# Shaping a nanobody against a cation transporter domain

Our target is a protein from Desulfovibrio piger that contains a cation transporter dimerization domain: IDPEERGDVQEEATPAQTAVAELAWKEVEQAVGREPLLCCAHGYHAYTLPVYGLCISFHCCVRHELSVEEAHQLTVRLEKKLRERLPLLGRILIHLEPPRTESAPLGK

Our starting binder is a nanobody of 119 residues: EVQLVESGGGVVQPGGSLRLSCAASGSAFAEFIVAWYRQAPGKQRELVALIDVYGLEASADSVKGRFTISRVNAKDTVYLQMNSLRPEDTALYYCYMFRVVRGRIEDYWGQGTLVTVSS

Predicted starting complex, target first:
Amino acid sequence: IDPEERGDVQEEATPAQTAVAELAWKEVEQAVGREPLLCCAHGYHAYTLPVYGLCISFHCCVRHELSVEEAHQLTVRLEKKLRERLPLLGRILIHLEPPRTESAPLGK
Amino acid sequence: EVQLVESGGGVVQPGGSLRLSCAASGSAFAEFIVAWYRQAPGKQRELVALIDVYGLEASADSVKGRFTISRVNAKDTVYLQMNSLRPEDTALYYCYMFRVVRGRIEDYWGQGTLVTVSS
């Protein structure tokens, strides 16, 4: 089953886009690592779309609960950093996840 | 404009090592991202390793820990050190370099150097 059920049409990446997609993962790791509010990045995907070119998505956990405004500002800041380093990027989708703990309180 | 010449390919036994070189001529080598691609008979061309202008490198999972890319800007040269070679590494290896100038890609390919890993 194709995980791309959203109806978007993917196209084959150029050699430059393929190279940038590999560099993008490294840049994501570095950018997330420099953010005190985030833990490690995971769930990285890169793909190409006819209108948007090279697209990436990834998940990262926040270390503390954030307001909607704080989460928005954080993702805007991350996206700006990534685009400055990798000008070929089209869409960047950042999925913030709640803080993780080794054990969750029962019933809460 | 820019020409790329690969060298260092050859025949080697499994477990052996080779060092490929890609020498660039022409313009500002230090501004280019450089990658090695390879294509085995009957297969699609695939990215092997790359190094950006800041020295950040990445490599395909199939070669991690075995291949190391490096660059010496003073010599306009990129190297691919290949260790612990396996028969599945047999391929024509291409140097590829590109940069983004005002939103456009400027890129160049070498002609390739053949690596054969066989007993």

The site covers the target's helical stretch from Pro15 to Gln30, together with helical Glu84 and Arg85 and the loop residues Pro87 and Leu88. The nanobody meets it with all three CDR loops and part of its framework. Numbering runs sequentially along each chain and follows no antibody scheme.

All structures and binding outcomes here are computational predictions, not experimental measurements. Each trial makes one or two swaps in the incumbent, the best design so far, and is judged against it.

## Trial 1: L50F and L56Y

Together, L50F and L56Y are strongly disfavored by the calculation. In the binder's CDR2, Leu50 rests on target Ala19, Glu22 and Leu23, while Leu56 lies against target Lys26 and Glu27. The variant has no reliable placement. Rings may be too bulky here, though we cannot separate the swaps.

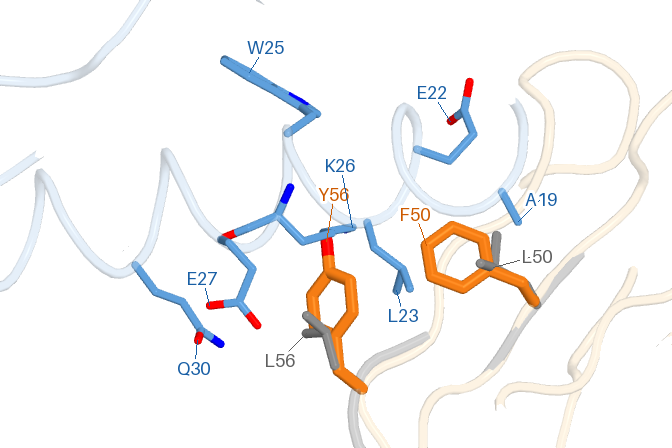
L50F and L56Y laid onto the earlier pose near target Ala19, Glu22, Leu23, Lys26 and Glu27, with old side chains gray, new ones orange and target residues blue. Each close-up shows one of several predicted models, with close polar atoms joined by dashes; a bond that most other predictions lack is treated as absent in the text.

## Trial 2: L50I and F98Y

L50I with F98Y is predicted to diminish binding sharply, and no convincing complex emerges. The binder's Phe98, in CDR3, normally covers target Ala16, Ala19 and Val20. A hydroxyl could be costly on that nonpolar patch, but the reshaped side chain at position 50 may also contribute.

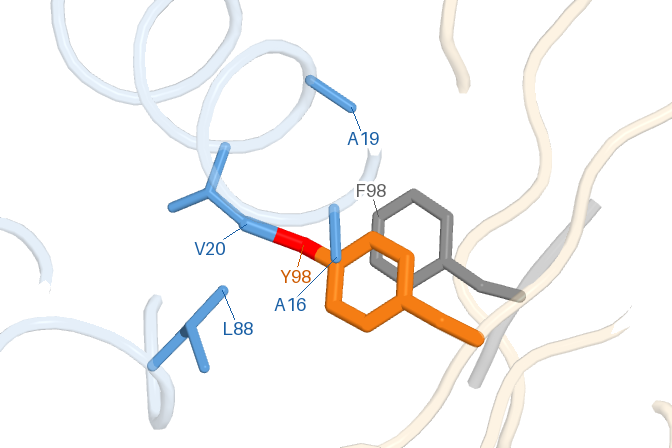
F98Y beside target Ala16, Ala19, Val20 and Leu88.

## Trial 3: A58Q

A58Q alone makes the nanobody much less likely to bind, by the model. Its Ala58 sits against target Glu22 and Lys26. Glutamine could in principle hydrogen-bond to either, yet the pose becomes uncertain, and the contacts do not tell us why.

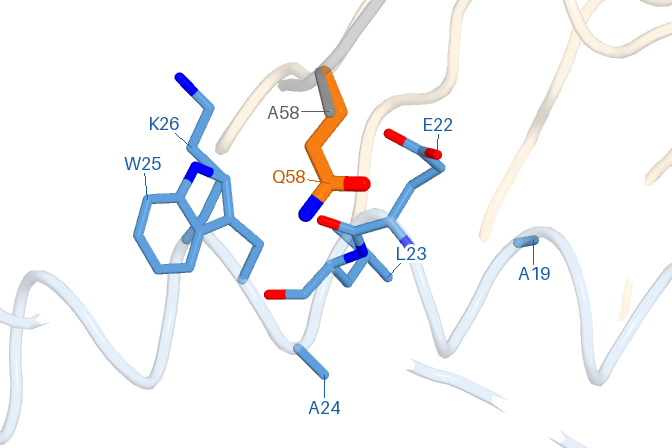
A58Q laid onto the earlier pose near target Glu22, Leu23 and Lys26.

## Trial 4: D52S

D52S is predicted to boost binding greatly. The binder's Asp52 touches target Leu23, but also holds a negative charge close to target Glu27. Serine keeps the contact and drops the charge, so relief of repulsion is the likely explanation. We carry Ser52 forward in the new incumbent.

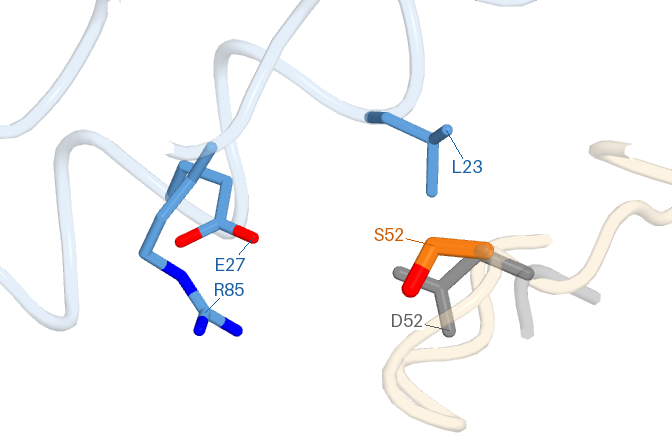
D52S with target Leu23, Glu27 and Arg85.

## Trial 5: Y96T and F98W

The pair Y96T and F98W is predicted to be very damaging. The binder's Tyr96 lies against target Pro15 and Ala16 and hydrogen-bonds to the backbone of the latter. Threonine probably cannot reach that far, and tryptophan may crowd the neighboring patch, but there is no dependable pose to inspect.

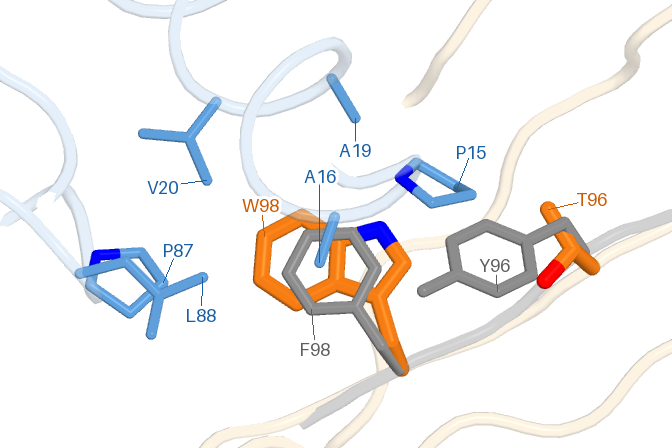
Y96T and F98W laid onto the earlier pose near target Pro15, Ala16, Ala19 and Val20.

## Trial 6: Y96G and F98V

With Y96G and F98V, the design is heavily disfavored by the calculation. The binder's Gly96 makes no lasting contact, and its Val98 reaches only target Ala16. The nanobody shifts, gaining contacts around target Pro15 to Gln17 while losing others at Thr18, Glu22 and Pro87. The two rings seem to help hold it in place.

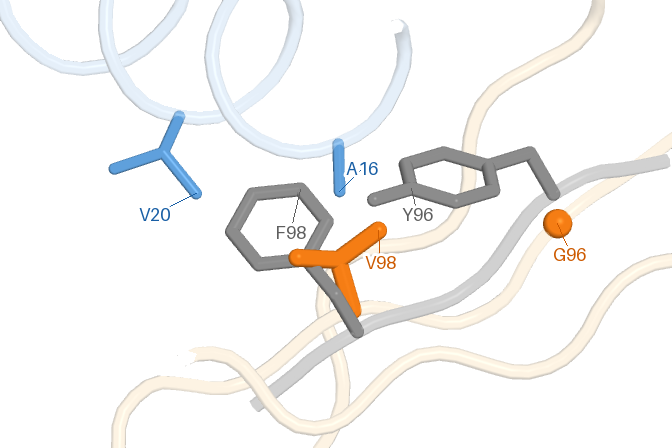
Y96G and F98V near target Ala16 and Val20, with the old binder laid onto the new pose.

## Trial 7: L56F and Y96R

L56F plus Y96R leaves the nanobody far less likely to bind, by the model, and without a credible pose. One swap brings a ring to the binder position facing target Lys26 and Glu27. The other replaces the ring on target Pro15 with a flexible, charged chain. Either could be responsible.

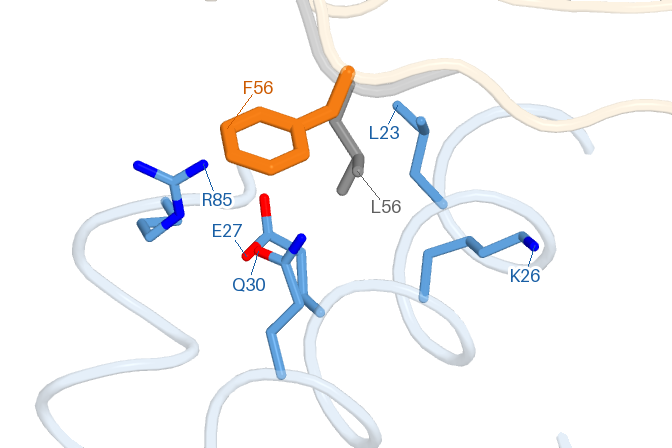
L56F laid onto the earlier pose near target Leu23, Lys26, Glu27 and Arg85.

## Trial 8: Y96D

On its own, Y96D is predicted to diminish binding severely. Aspartate loses the tyrosine's hold on target Pro15 and Ala16. The binder's framework suffers too: Tyr37 lets go of target Pro15, and Leu47 of target Thr18. A new hydrogen bond from binder Tyr54 to the backbone of target Glu84 does not compensate. We can infer that Tyr96 supports the contacts around it.

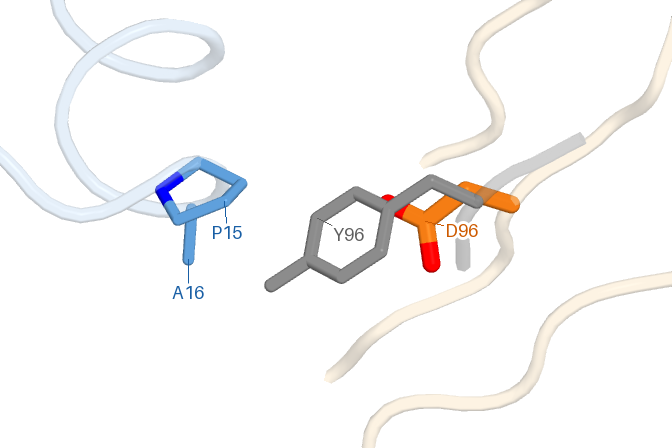
Y96D with target Pro15 and Ala16.

## Trial 9: Y54A and S59N

The calculation strongly disfavors Y54A combined with S59N. In the binder's CDR2, Tyr54 leans on target Arg85, and Ser59 only grazes target Glu22. Neither replacement keeps a stable contact, and binder Ala58 also loses target Glu22. Lost reach toward the arginine is a plausible cause, though it is not isolated.

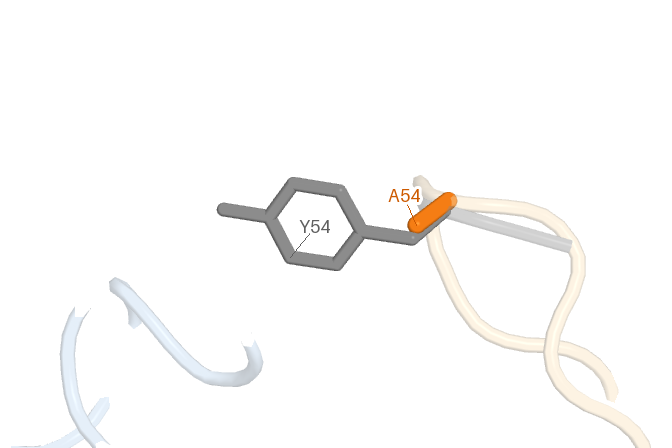
Y54A, with the old binder laid onto the new pose and no target residue close enough to draw.

## Trial 10: Y96M and F98L

Y96M and F98L together are predicted to be highly damaging. The binder's Met96 merely brushes target Pro15 and Ala16, while its Leu98 keeps target Ala16 but loses Ala19 and Val20. Binder Tyr54 again gains a hydrogen bond to the target's Glu84 backbone. Hydrophobic character alone apparently cannot replace the two broad rings.

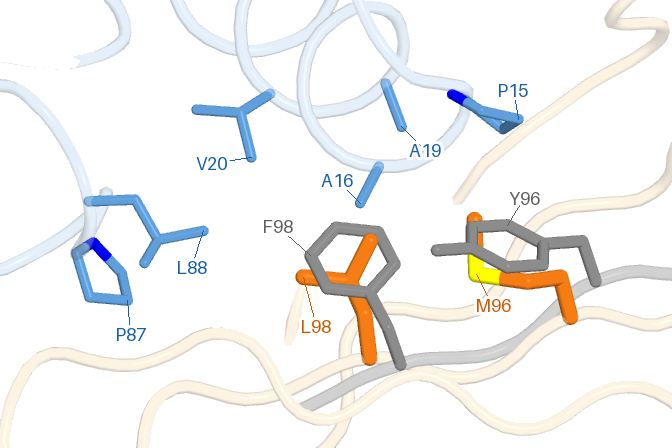
Y96M and F98L with target Pro15, Ala16, Ala19 and Val20.

## Trial 11: E57T

E57T is predicted to be tolerated, with essentially no change. Whether glutamate or threonine, this CDR2 residue hardly meets target Lys26, so its charge seems to matter little. The incumbent keeps Glu57.

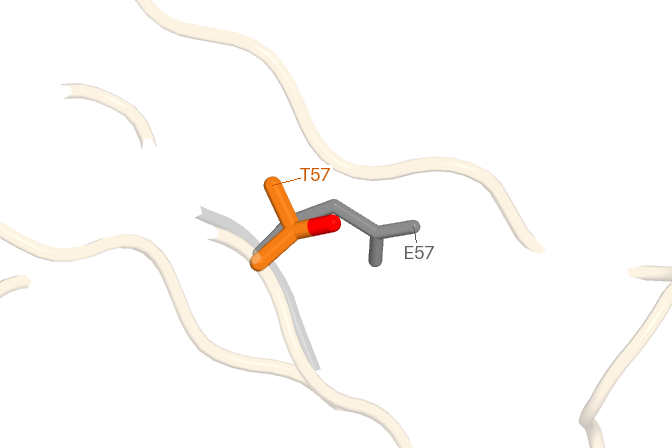
E57T, with no target residue close enough to draw.

## Trial 12: Y54W and Y96R

By the model, Y54W with Y96R is much less likely to bind. The first swap enlarges the binder's ring beside target Arg85, and the second again removes the tyrosine from target Pro15 and Ala16. No trustworthy pose results. Given trial 8, losing Tyr96 could be enough, so we learn little about tryptophan.

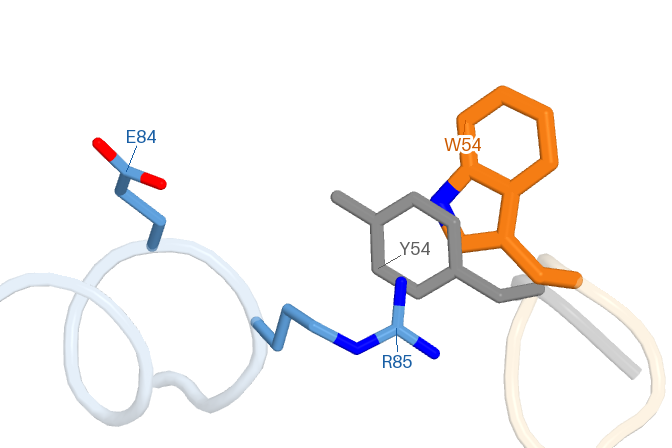
Y54W laid onto the earlier pose near target Glu84 and Arg85.

## Trial 13: Y54Q and A58W

Y54Q with A58W is neither favored nor disfavored by the calculation. The binder's Gln54 still reaches target Arg85. Its Trp58 retains target Glu22 and Lys26 and adds a hydrogen bond to the glutamate. Meanwhile, binder Phe98 gains target Leu88, and binder Leu50 loses target Glu22.

Since tryptophan fits in this pairing, size alone is unlikely to explain trial 3. Neither swap is kept.

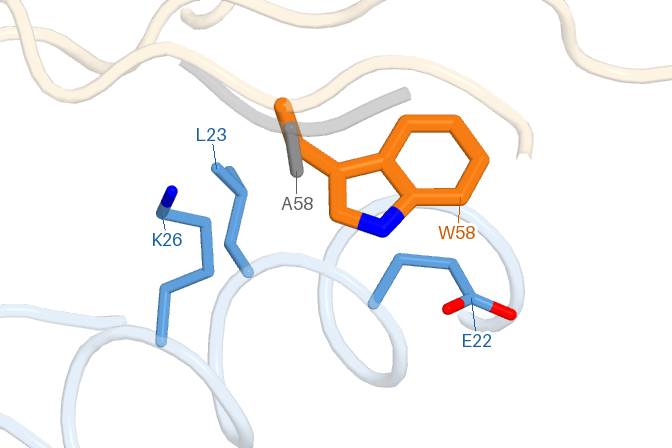
A58W with target Glu22, Leu23 and Lys26.

## Trial 14: L50I and L56T

L50I with L56T is predicted to be advantageous. The binder's Ile50 keeps the same three neighbors as leucine. Its Thr56 gives up target Lys26, touches Leu23 and Glu27, and hydrogen-bonds to both Glu27 and Arg85. Binder Leu47 also gains target Ala19, while binder Ala58 loses target Lys26.

A hydroxyl can both donate and accept hydrogen bonds, which plausibly suits this charged pair, although the credit belongs to the two swaps jointly. Both enter the new incumbent. In hindsight, F98Y looks the likelier problem in trial 2.

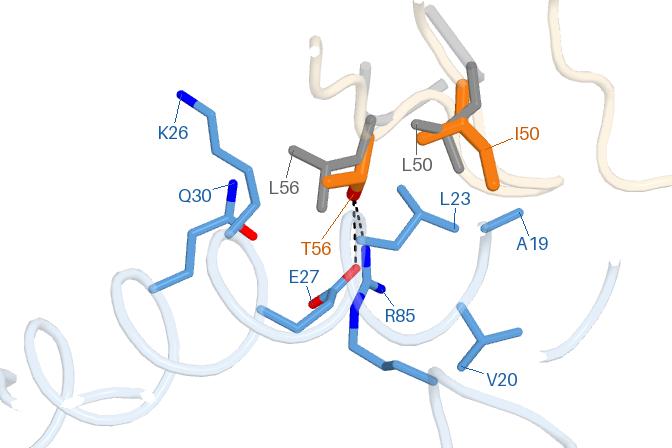
L50I and L56T with target Ala19, Leu23, Lys26, Glu27 and Arg85.

## Trial 15: I50F and F98K

I50F and F98K are predicted to diminish binding drastically, leaving no well-defined pose. Phenylalanine may crowd the target helix around Ala19 and Leu23, while lysine brings a charge to the nonpolar Ala16, Ala19 and Val20. We cannot apportion the loss.

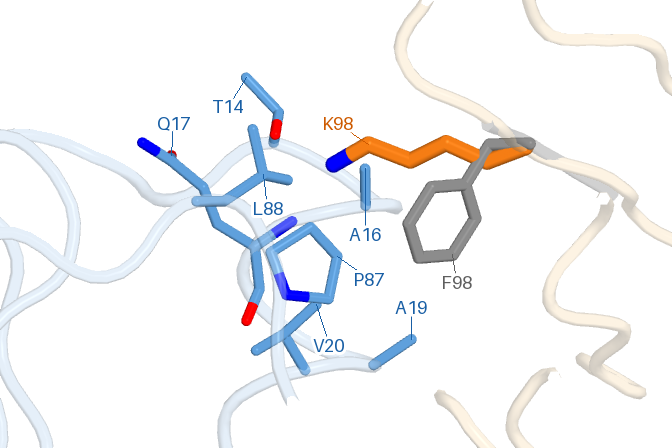
F98K laid onto the earlier pose near target Ala16, Ala19, Val20 and Leu88.

## Trial 16: S52A and V100L

S52A paired with V100L is strongly disfavored by the calculation. The binder's Ala52 still touches target Leu23, but in CDR3, Leu100 keeps only Pro87 of the target's Pro87 and Leu88. Binder Tyr54 also loses target Arg85, and binder Thr56 loses target Leu23. Either the missing hydroxyl or the longer side chain may unsettle the fit.

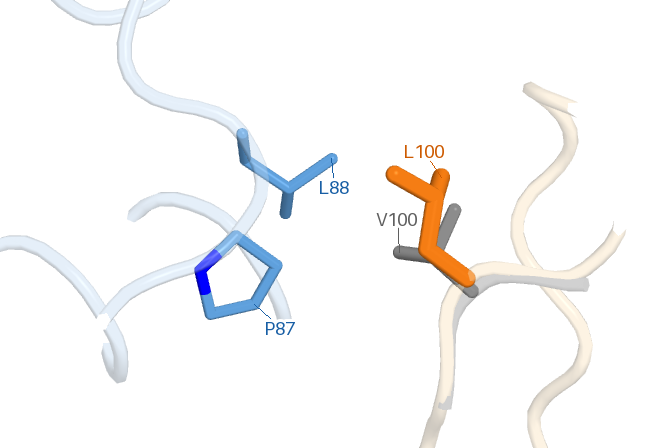
V100L with target Pro87 and Leu88.

## Trial 17: E57D

With E57D, the nanobody is about as likely to bind as before, by the model. Binder position 57 goes from a glancing contact with target Lys26 to a hydrogen bond made through its own backbone. That bond brings no evident benefit, and Glu57 stays.

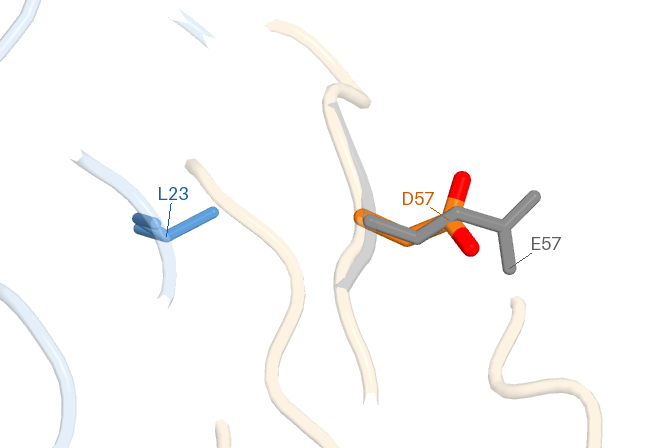
E57D with target Leu23.

## What this target wants

The best design comes from trial 14 and carries L50I, D52S and L56T. Its modelled interface is confident, and it is predicted to bind far better than the start.

Here is its sequence: EVQLVESGGGVVQPGGSLRLSCAASGSAFAEFIVAWYRQAPGKQRELVAIISVYGTEASADSVKGRFTISRVNAKDTVYLQMNSLRPEDTALYYCYMFRVVRGRIEDYWGQGTLVTVSS

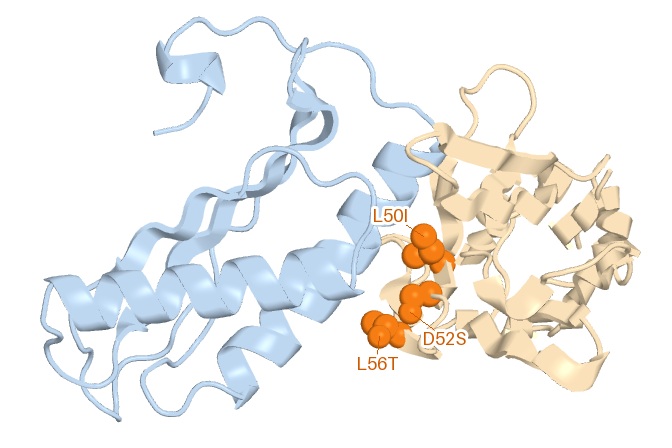
The final complex, with the target pale blue, the binder pale orange and the side chains that differ from the start as orange spheres.

Around target Pro15 to Val20, the predictions favor the binder's aromatic Tyr96 and Phe98, supported by framework Tyr37 and Trp109. Every variant replacing either CDR3 ring fares much worse, although only Tyr96 is tested alone. Binder Val100 and Ile105 add nonpolar cover at the target's Pro87 and Leu88 loop.

Along target Ala19 to Leu23, the predictions favor isoleucine or leucine at binder position 50. Near target Glu27 and Arg85, they favor small, neutral hydroxyl side chains, the binder's Ser52 and Thr56. Binder position 54 appears to need enough length to reach that arginine, while position 57 accepts both substitutions tried.

The predictions argue against a negative charge at binder position 52, aspartate at 96 and glutamine at 58. They also suggest caution with rings at 50 and 56 and with combining Ala52 and Leu100, though that evidence comes only from paired swaps.